Mutating a minibinder against an ArsR family transcriptional regulator, round by round

The target is an ArsR family transcriptional regulator from an unclassified Halogeometricum; the sequence used may be one domain of it.

Target sequence: MSMATDIAIATDKDHADILADVVGHPAGAPTVEELDYMCPNFDAEEIRRHLSTLQRAGIVQISELESVSSPSGSPTQFVKLTNDARERLNAEGLFPQEAWQRQYTAVEKPPRIKELEALPRPQS

Starting binder, a 72-residue minibinder and the first reference: LPEEGLRMLREFLRSKGVDTEGTDEFFQSLVRMPHEEVYRRIKERFSHLSQKKVNKIFSKFMRLVYLFVNNQ

The predicted pose of the binder on its target:
Amino acid sequence: MSMATDIAIATDKDHADILADVVGHPAGAPTVEELDYMCPNFDAEEIRRHLSTLQRAGIVQISELESVSSPSGSPTQFVKLTNDARERLNAEGLFPQEAWQRQYTAVEKPPRIKELEALPRPQS
Amino acid sequence: LPEEGLRMLREFLRSKGVDTEGTDEFFQSLVRMPHEEVYRRIKERFSHLSQKKVNKIFSKFMRLVYLFVNNQ
Repeated sequence: MSMATDIAIATDKDHADILADVVGHPAGAPTVEELDYMCPNFDAEEIRRHLSTLQRAGIVQISELESVSSPSGSPTQFVKLTNDARERLNAEGLFPQEAWQRQYTAVEKPPRIKELEALPRPQS
Repeated sequence: LPEEGLRMLREFLRSKGVDTEGTDEFFQSLVRMPHEEVYRRIKERFSHLSQKKVNKIFSKFMRLVYLFVNNQ
């Protein structure tokens, strides 16, 4: 697929909301529940659908750490930009990490979000 | 915020069942304030709403400021 298409997909209104929260996460690799807490327009199901589109486009990747499990016992899934997407978006000046991390830092976190923040992260 | 940004914010608030009377003036007063002060004022203004809804209002406002006030 054309790499120029990645910019168009990443800047789509709905995808940009999700990507802002991905880059704003302190570890750059939120879980879907952390995204749902921050993302203004979507519930978790809508977020998963958009993430599937972004993953197929090569913009995000979903990683698991087998040492980190959900309450159901399945591995916890973490969302991060692919290295290609990070390089392409940085080259265009899109989704600057500092701006979105400042927004994330300003928000009060309930105990559940603080528990999720304590999870080990892929490539952190 | 330009009128388009305020319109988008009103539509977002209405979609969450939030009354929009007086919100244009309120949010315009927050433009260019530090993030922590913006969050505090939104939390106070919408103290009758859940913390999750307050946080989503804050996030939406900050995104609109990024889009319309701060260039990419």

The complexes were built by a model and the effects on binding were predicted by scoring those modelled interfaces, so nothing here was measured.

Round 1 combined four mutations in the binder: Y39Q/K43R on helix 3 and Q51M/R63Q on helix 4. The model did not place the reference on the target reliably, so no contacts can be assigned to the original residues. The variant scored below the reference, which stayed as it was. It had no dependable contacts either, so the structures do not explain the drop. Two of the changes, Y39Q and R63Q, removed an aromatic ring and a positive charge.

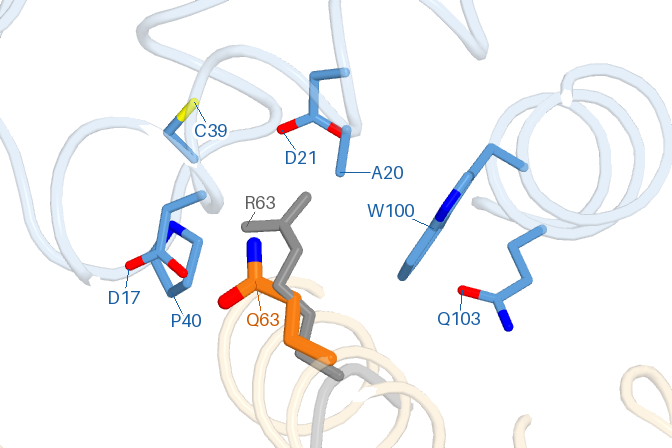
Binder mutation R63Q, with the old side chain in gray, the new one in orange and target residues including D17, D21, W100 and Q103 in blue. Here and below, any dashes link polar atoms that lie close in one sampled model; the text counts only contacts that most of the models share.

Round 2 tested F58K/K60R/Y66F, all on helix 4 of the binder. The reference still had no reliable contacts at these positions. This variant came out behind in the prediction, and the reference was kept. With no trustworthy placement for the new side chains, the cause stays open. The set mixed quite different changes: a ring exchanged for a charge at 58, one positive residue for another at 60, and the loss of a hydroxyl at 66.

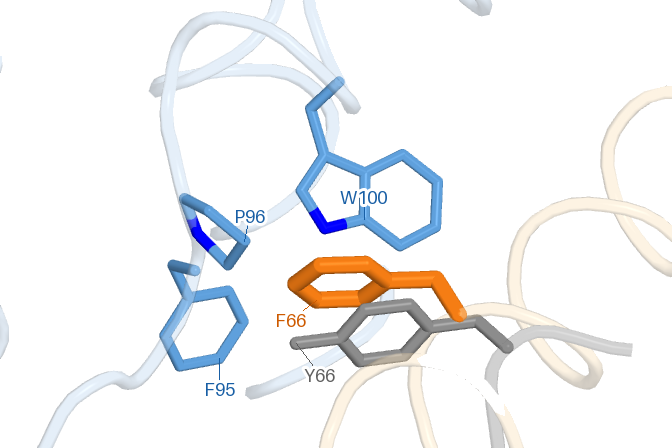
Binder mutation Y66F, shown near target residues F95, P96 and W100.

Round 3 paired Y39I on helix 3 with Q51R at the start of helix 4. Neither original residue had a contact that could be trusted. The pair was expected to hurt binding, so the reference did not change. The new isoleucine and arginine had no dependable contacts, and the model gives no structural reason for the result.

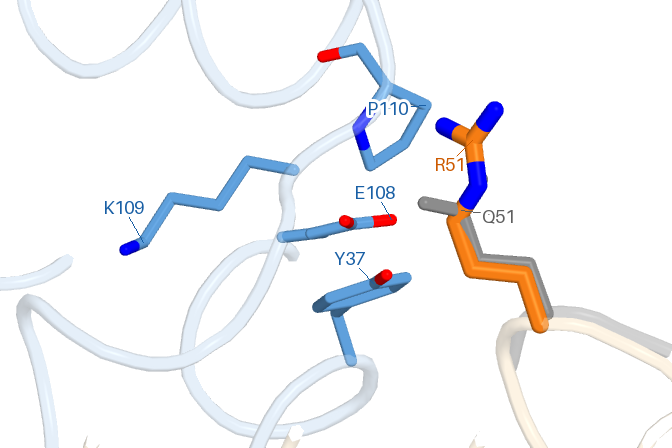
Binder mutation Q51R, shown near target residues Y37, E108, K109 and P110.

Round 4 made helix 4 more hydrophobic with N55I/F58I/K60M. Again, the old residues had no reliable contacts to lose. The variant scored below the reference and was dropped. No steady contacts appeared for the new side chains. The added greasy surface was evidently not enough by itself to produce a convincing interface.

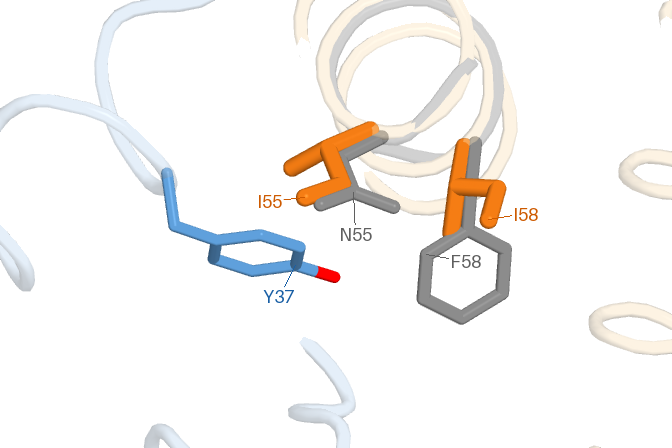
Binder mutations N55I and F58I near target residue Y37, with the old binder laid onto the new pose.

Round 5 replaced two positive residues on helix 4 with large hydrophobic ones, K56I/R63W. Their contacts in the reference were still undefined. The prediction put the variant level with the reference, which was retained. This time contacts did appear: I56 lay against the target's P40 and N41, and W63 against its A16 and W100. The new hydrophobic contact may have been offset by the two lost charges.

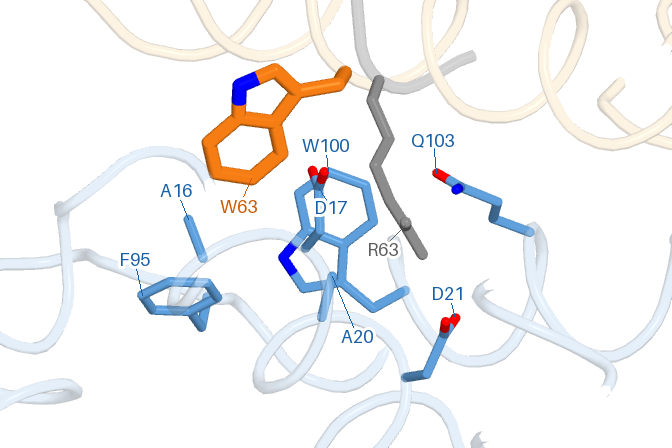
Binder mutation R63W, shown near target residues A16, D17, D21, W100 and Q103.

Round 6 made two conservative mutations on helix 4, K60R/M62I, at positions without dependable contacts. The variant scored about the same as the reference, and the reference stayed. Nothing in the model distinguished the two. Both changes roughly preserved character, positive at 60 and hydrophobic at 62, which may be why little moved.

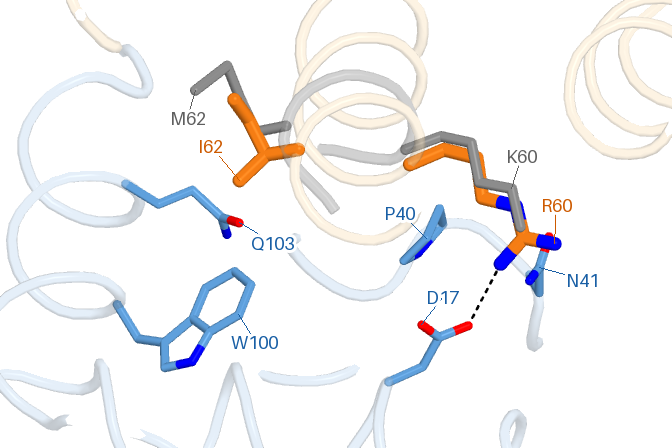
Binder mutations K60R and M62I, shown near target residues D17, P40, N41, W100 and Q103.

Round 7 changed three helix 4 residues together, F58K/S59V/M62Q, none of which had a reliable contact beforehand. The variant scored far above the reference and became the new one. The model now showed K58 hydrogen-bonding to the target's Y37 and to the backbone of E108, V59 packed among Y37, M38, P40 and V107, and Q62 hydrogen-bonding to the backbone of E108. The likely reason is a match of character, with a hydrophobic side chain among mostly hydrophobic neighbors and polar ones beside them. The three cannot be ranked, though F58K had already failed in the different company of round 2.

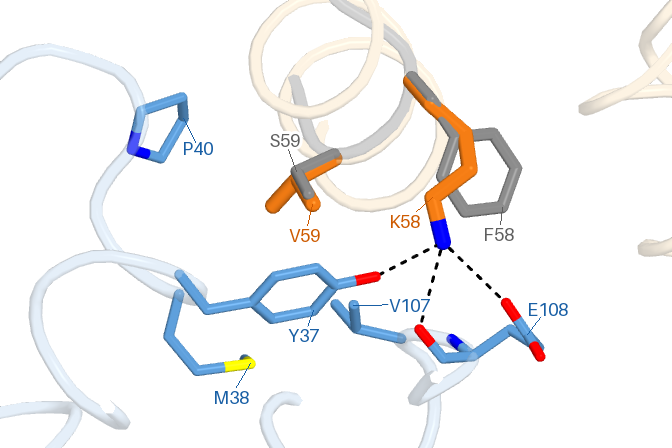
Binder mutations S59V and F58K near target residues Y37, M38, P40, V107 and E108, with the old binder laid onto the new pose.

Round 8 tested F12L/K16R on helix 1 with K56R/V59I on helix 4. In the reference, F12 packed on the target's P40, and K16 hydrogen-bonded to the backbone of N41. K56 formed a salt bridge with D36, hydrogen-bonded to the backbone of D36 and F42, and packed on P40. V59 sat against Y37, M38, P40 and V107. The variant came out far behind, and the reference was kept. L12 only grazed P40 and N41, R16 reached the backbone of P40 instead of N41, and I59 lost M38. R56 kept every contact of K56. Loss of the ring at 12 may have contributed, but the four mutations were not separated.

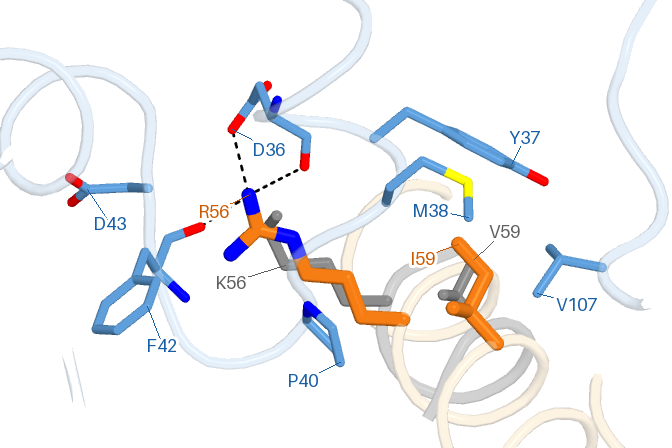
Binder mutations K56R and V59I, shown near target residues D36, Y37, M38, P40, F42 and V107.

Round 9 combined K16H on helix 1 with K56I/Q62I/V69L on helix 4. K16, K56 and Q62 held the contacts already described, while V69 had no lasting one. The variant scored far below the reference, which stayed in place. The model no longer gave a trustworthy interface. One probable factor is that isoleucine at 56 cannot form the salt bridge with the target's D36.

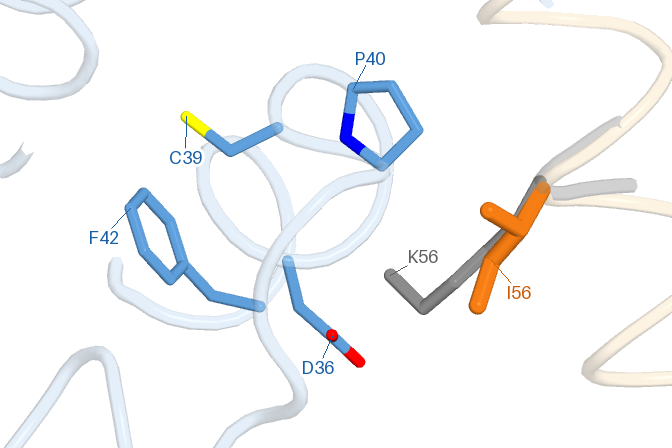
Binder mutation K56I near target residues D36, C39, P40 and F42, with the variant laid onto the earlier design's pose.

Round 10 changed Q62L/Y66F on helix 4. Q62 hydrogen-bonded to the backbone of the target's E108, and Y66 packed on R102, Q103 and A106. The pair was expected to hurt, and the reference was not replaced. L62 had no steady contact, whereas F66 kept all the packing of Y66. Elsewhere, K58 lost its hydrogen bond to the backbone of E108, and V59 its contact with V107. The simplest reading is that leucine could not replace the polar contact of Q62.

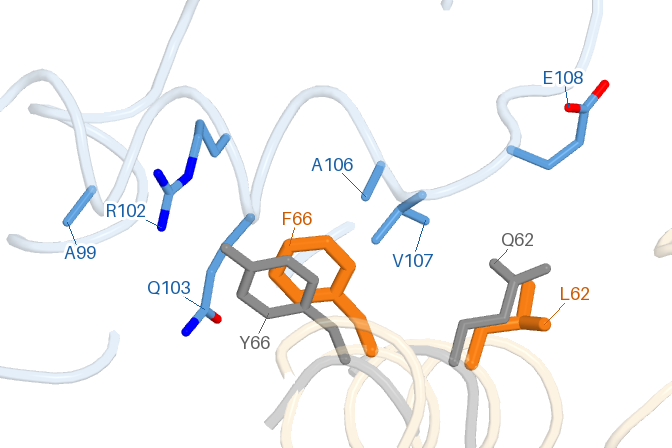
Binder mutations Y66F and Q62L, shown near target residues R102, Q103, A106, V107 and E108.

Round 11 tested K16L on helix 1 with Q62N/Y66Q on helix 4. K16 and Q62 each hydrogen-bonded to target backbone, at N41 and E108, and Y66 packed on R102, Q103 and A106. The prediction placed the variant far behind, so the reference held. No reliable interface remained. All three mutations hit contact positions, and the loss of the polar group at 16 is one plausible contributor.

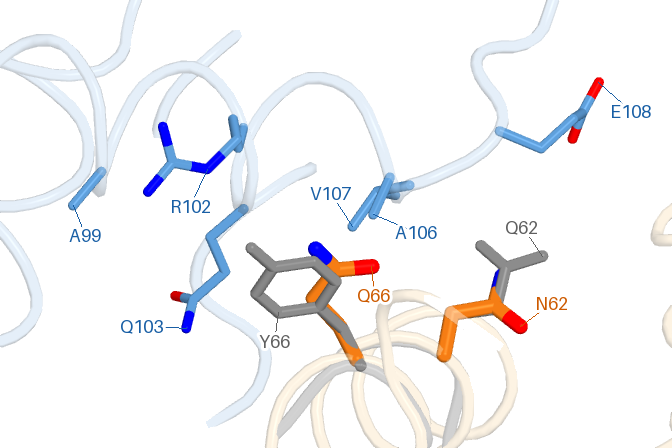
Binder mutations Y66Q and Q62N near target residues A99, R102, Q103, A106 and E108, with the variant laid onto the earlier design's pose.

Round 12 joined L9M on helix 1 to R63K on helix 4. L9 had no steady contact. R63 formed a salt bridge with the target's D21, hydrogen-bonded to the backbone of M38 and to Q103, and packed on V107. The variant scored above the reference and replaced it. K63 kept the salt bridge and the bond to the M38 backbone, and packed on M38, Q103 and V107, though it lost the hydrogen bond to Q103. K16 also gained packing on N41, and Q62 on V107. Keeping a positive charge opposite D21 probably mattered, but the share owed to L9M, which made no steady contact, is unknown.

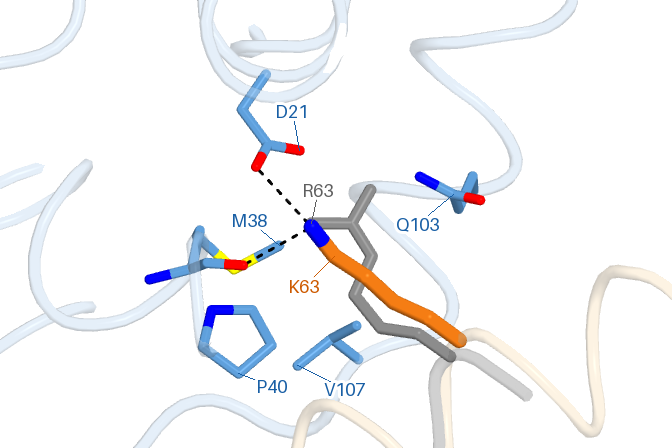
Binder mutation R63K, shown near target residues D21, M38, P40, Q103 and V107.

Round 13 introduced M8Q/F12Y on helix 1 and N55S/L67K on helix 4. Only F12 had a steady contact in the reference, packing on the target's P40. The variant came out ahead in the prediction and became the new reference. Y12 kept the contact with P40, added N41, and hydrogen-bonded to the backbone of P40. S55 just grazed Y37, Q8 and K67 had no steady contact, and K16 lost a hydrogen bond to the P40 backbone. Tyrosine's combination of ring and hydroxyl is the clearest candidate for the gain, though no variant isolated it.

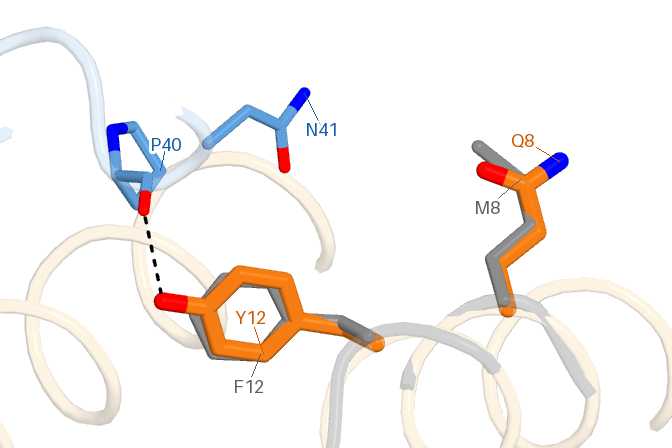
Binder mutations F12Y and M8Q, shown near target residues P40 and N41.

Round 14 changed K56V/V59L/K63E on helix 4. K56 now also hydrogen-bonded to the backbone of the target's C39, in addition to its contacts with D36, P40 and F42. V59 packed on Y37, M38, P40 and V107, and K63 paired with D21. The variant scored far below the reference, which was retained, and its interface could not be modelled reliably. Glutamate at 63 would bring a negative charge toward the negative D21, a likely part of the problem.

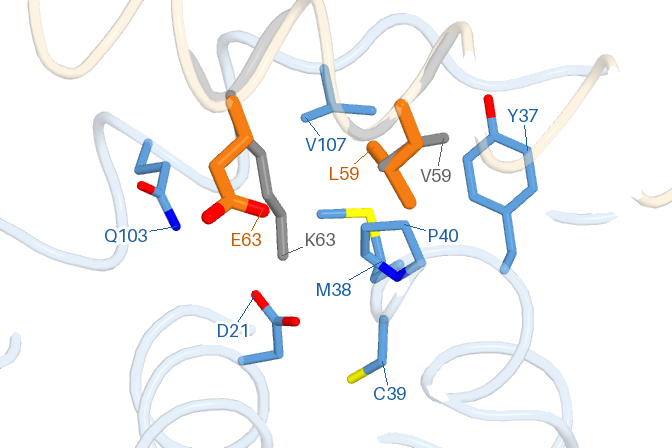
Binder mutations V59L and K63E near target residues D21, Y37, M38, P40 and V107, with the variant laid onto the earlier design's pose.

Round 15 tested K58M/K60V/Y66Q on helix 4. K58 hydrogen-bonded to the target's Y37 and the backbone of E108 and formed a salt bridge with E108. K60 packed on P40, and Y66 packed on R102, Q103 and A106 while hydrogen-bonding to R102. The variant scored below the reference and was not carried forward. M58 had no steady contact, V60 still packed on P40, and Q66 kept only Q103 and A106. K63 also lost M38. The uncharged methionine could not pair with E108, which probably cost something.

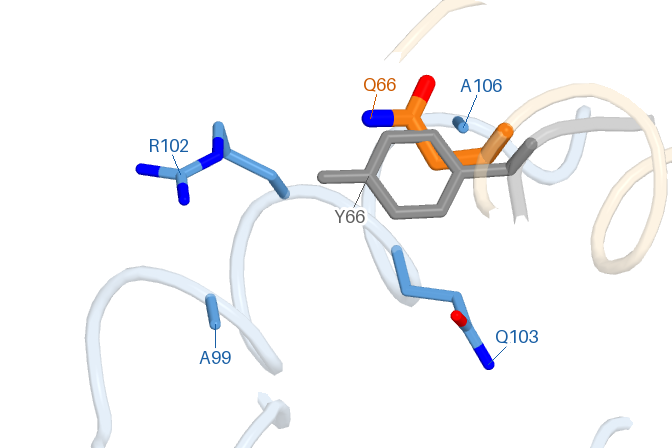
Binder mutation Y66Q, shown near target residues A99, R102, Q103 and A106.

Round 16 combined K56R/Q62M/Y66A. K56 had its salt bridge and backbone hydrogen bonds, Q62 packed on the target's V107 and hydrogen-bonded to the E108 backbone, and Y66 covered R102, Q103 and A106. The variant was expected to hurt badly, and the reference stayed. R56 kept the salt bridge with D36, the packing on P40 and the bond to the F42 backbone, but not those to the backbone of D36 and C39. M62 kept only V107, A66 touched only Q103, and K58 lost its salt bridge. Alanine is probably too small to replace tyrosine at 66.

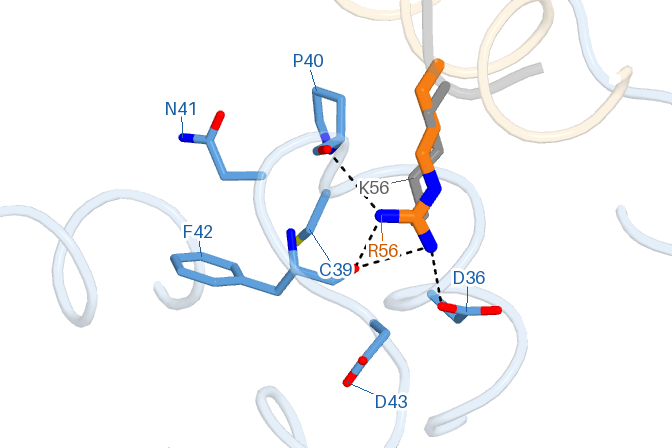
Binder mutation K56R, shown near target residues D36, C39, P40, F42 and D43.

Round 17 tested K16E on helix 1 with S55I/V59S/Q62L on helix 4. K16 bonded to the backbone of the target's N41 and packed on that residue, S55 only grazed Y37, and V59 and Q62 held their usual contacts. The variant came out far behind, leaving the reference unchanged, and no dependable interface was modelled. Serine at 59 is small and polar, a poor match for mostly hydrophobic neighbors, and may have contributed.

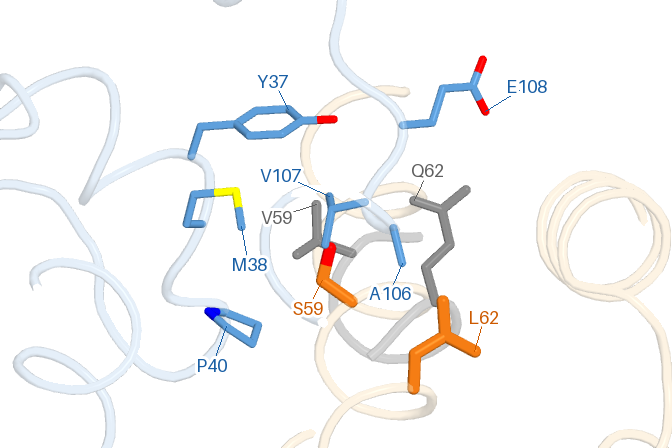
Binder mutations V59S and Q62L, shown near target residues Y37, M38, P40, V107 and E108.

Round 18 changed H35N on helix 3 and K56Y/Y66S on helix 4. H35 packed on the target's E108, while K56 and Y66 made the contacts given above. The variant scored below the reference, which was kept. N35 still packed on E108. Y56 hydrogen-bonded to D36 and to the backbone of D36 and F42, and packed on P40, but lost the C39 backbone and the salt bridge. S66 touched only Q103, and K58 lost its salt bridge with E108. Tyrosine's lack of a positive charge at 56 is one likely cost.

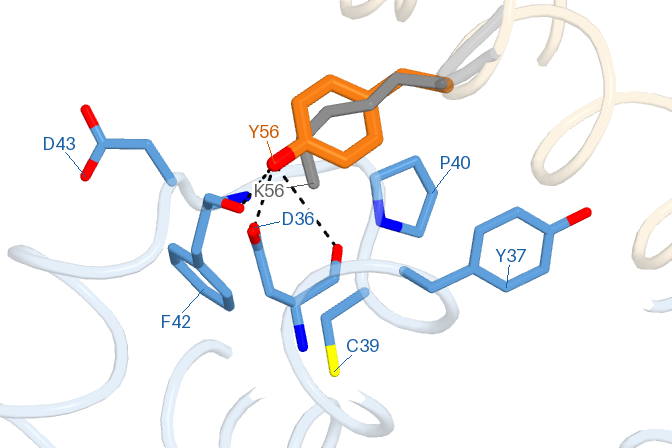
Binder mutation K56Y, shown near target residues D36, Y37, C39, P40 and F42.

The best design overall was the one from round 13, predicted to be far better than the start and with a confidently modelled interface.

Final binder: LPEEGLRQMREYLRSKGVDTEGTDEFFQSLVRMPHEEVYRRIKERFSHLSQKKVSKIKVKFQKLVYKFVNNQ

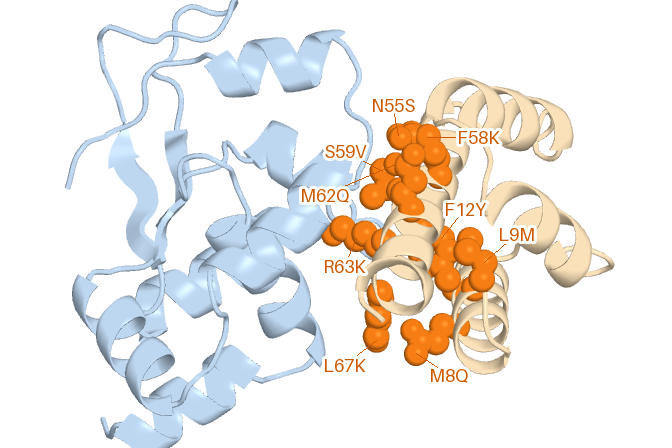
The whole final complex, with the target in pale blue, the binder in pale orange and the side chains that differ from the start as orange spheres.

What this target appears to want is a helix 4 that places positive, hydrophobic and polar side chains in the right order, supported by helix 1. The predictions favor lysine at 56, near the target's D36, where K52 forms a second salt bridge. Valine, isoleucine and tyrosine there never came out ahead, and arginine appeared only in losing sets despite keeping the salt bridge. They also favor lysine at 58, near Y37 and E108, at least alongside V59 and Q62, and a positive residue at 63, opposite D21. Lysine at 63 came in with a gain, while glutamate came with a large loss.

Position 59 suits valine, set among Y37, M38, P40 and V107; serine, leucine and isoleucine all appeared in variants that scored far lower. Position 62 favors glutamine, which can both pack on V107 and bond to the E108 backbone. Once it was in place, leucine, isoleucine, methionine and asparagine all came with losses. Position 66 favors tyrosine, since phenylalanine, glutamine, alanine and serine all fell in losing sets, even though phenylalanine kept the packing.

On helix 1, an aromatic residue at 12 suits P40, with tyrosine the best seen, and lysine at 16 suits N41. Arginine, histidine, leucine and glutamate at 16 all came with large losses. Most of these mutations were tested in groups, so each preference is a well-supported guess rather than an isolated effect. The things to avoid are removing or reversing the positive charges near D21, D36 and E108, putting a small polar residue at 59, and trimming the ring at 66.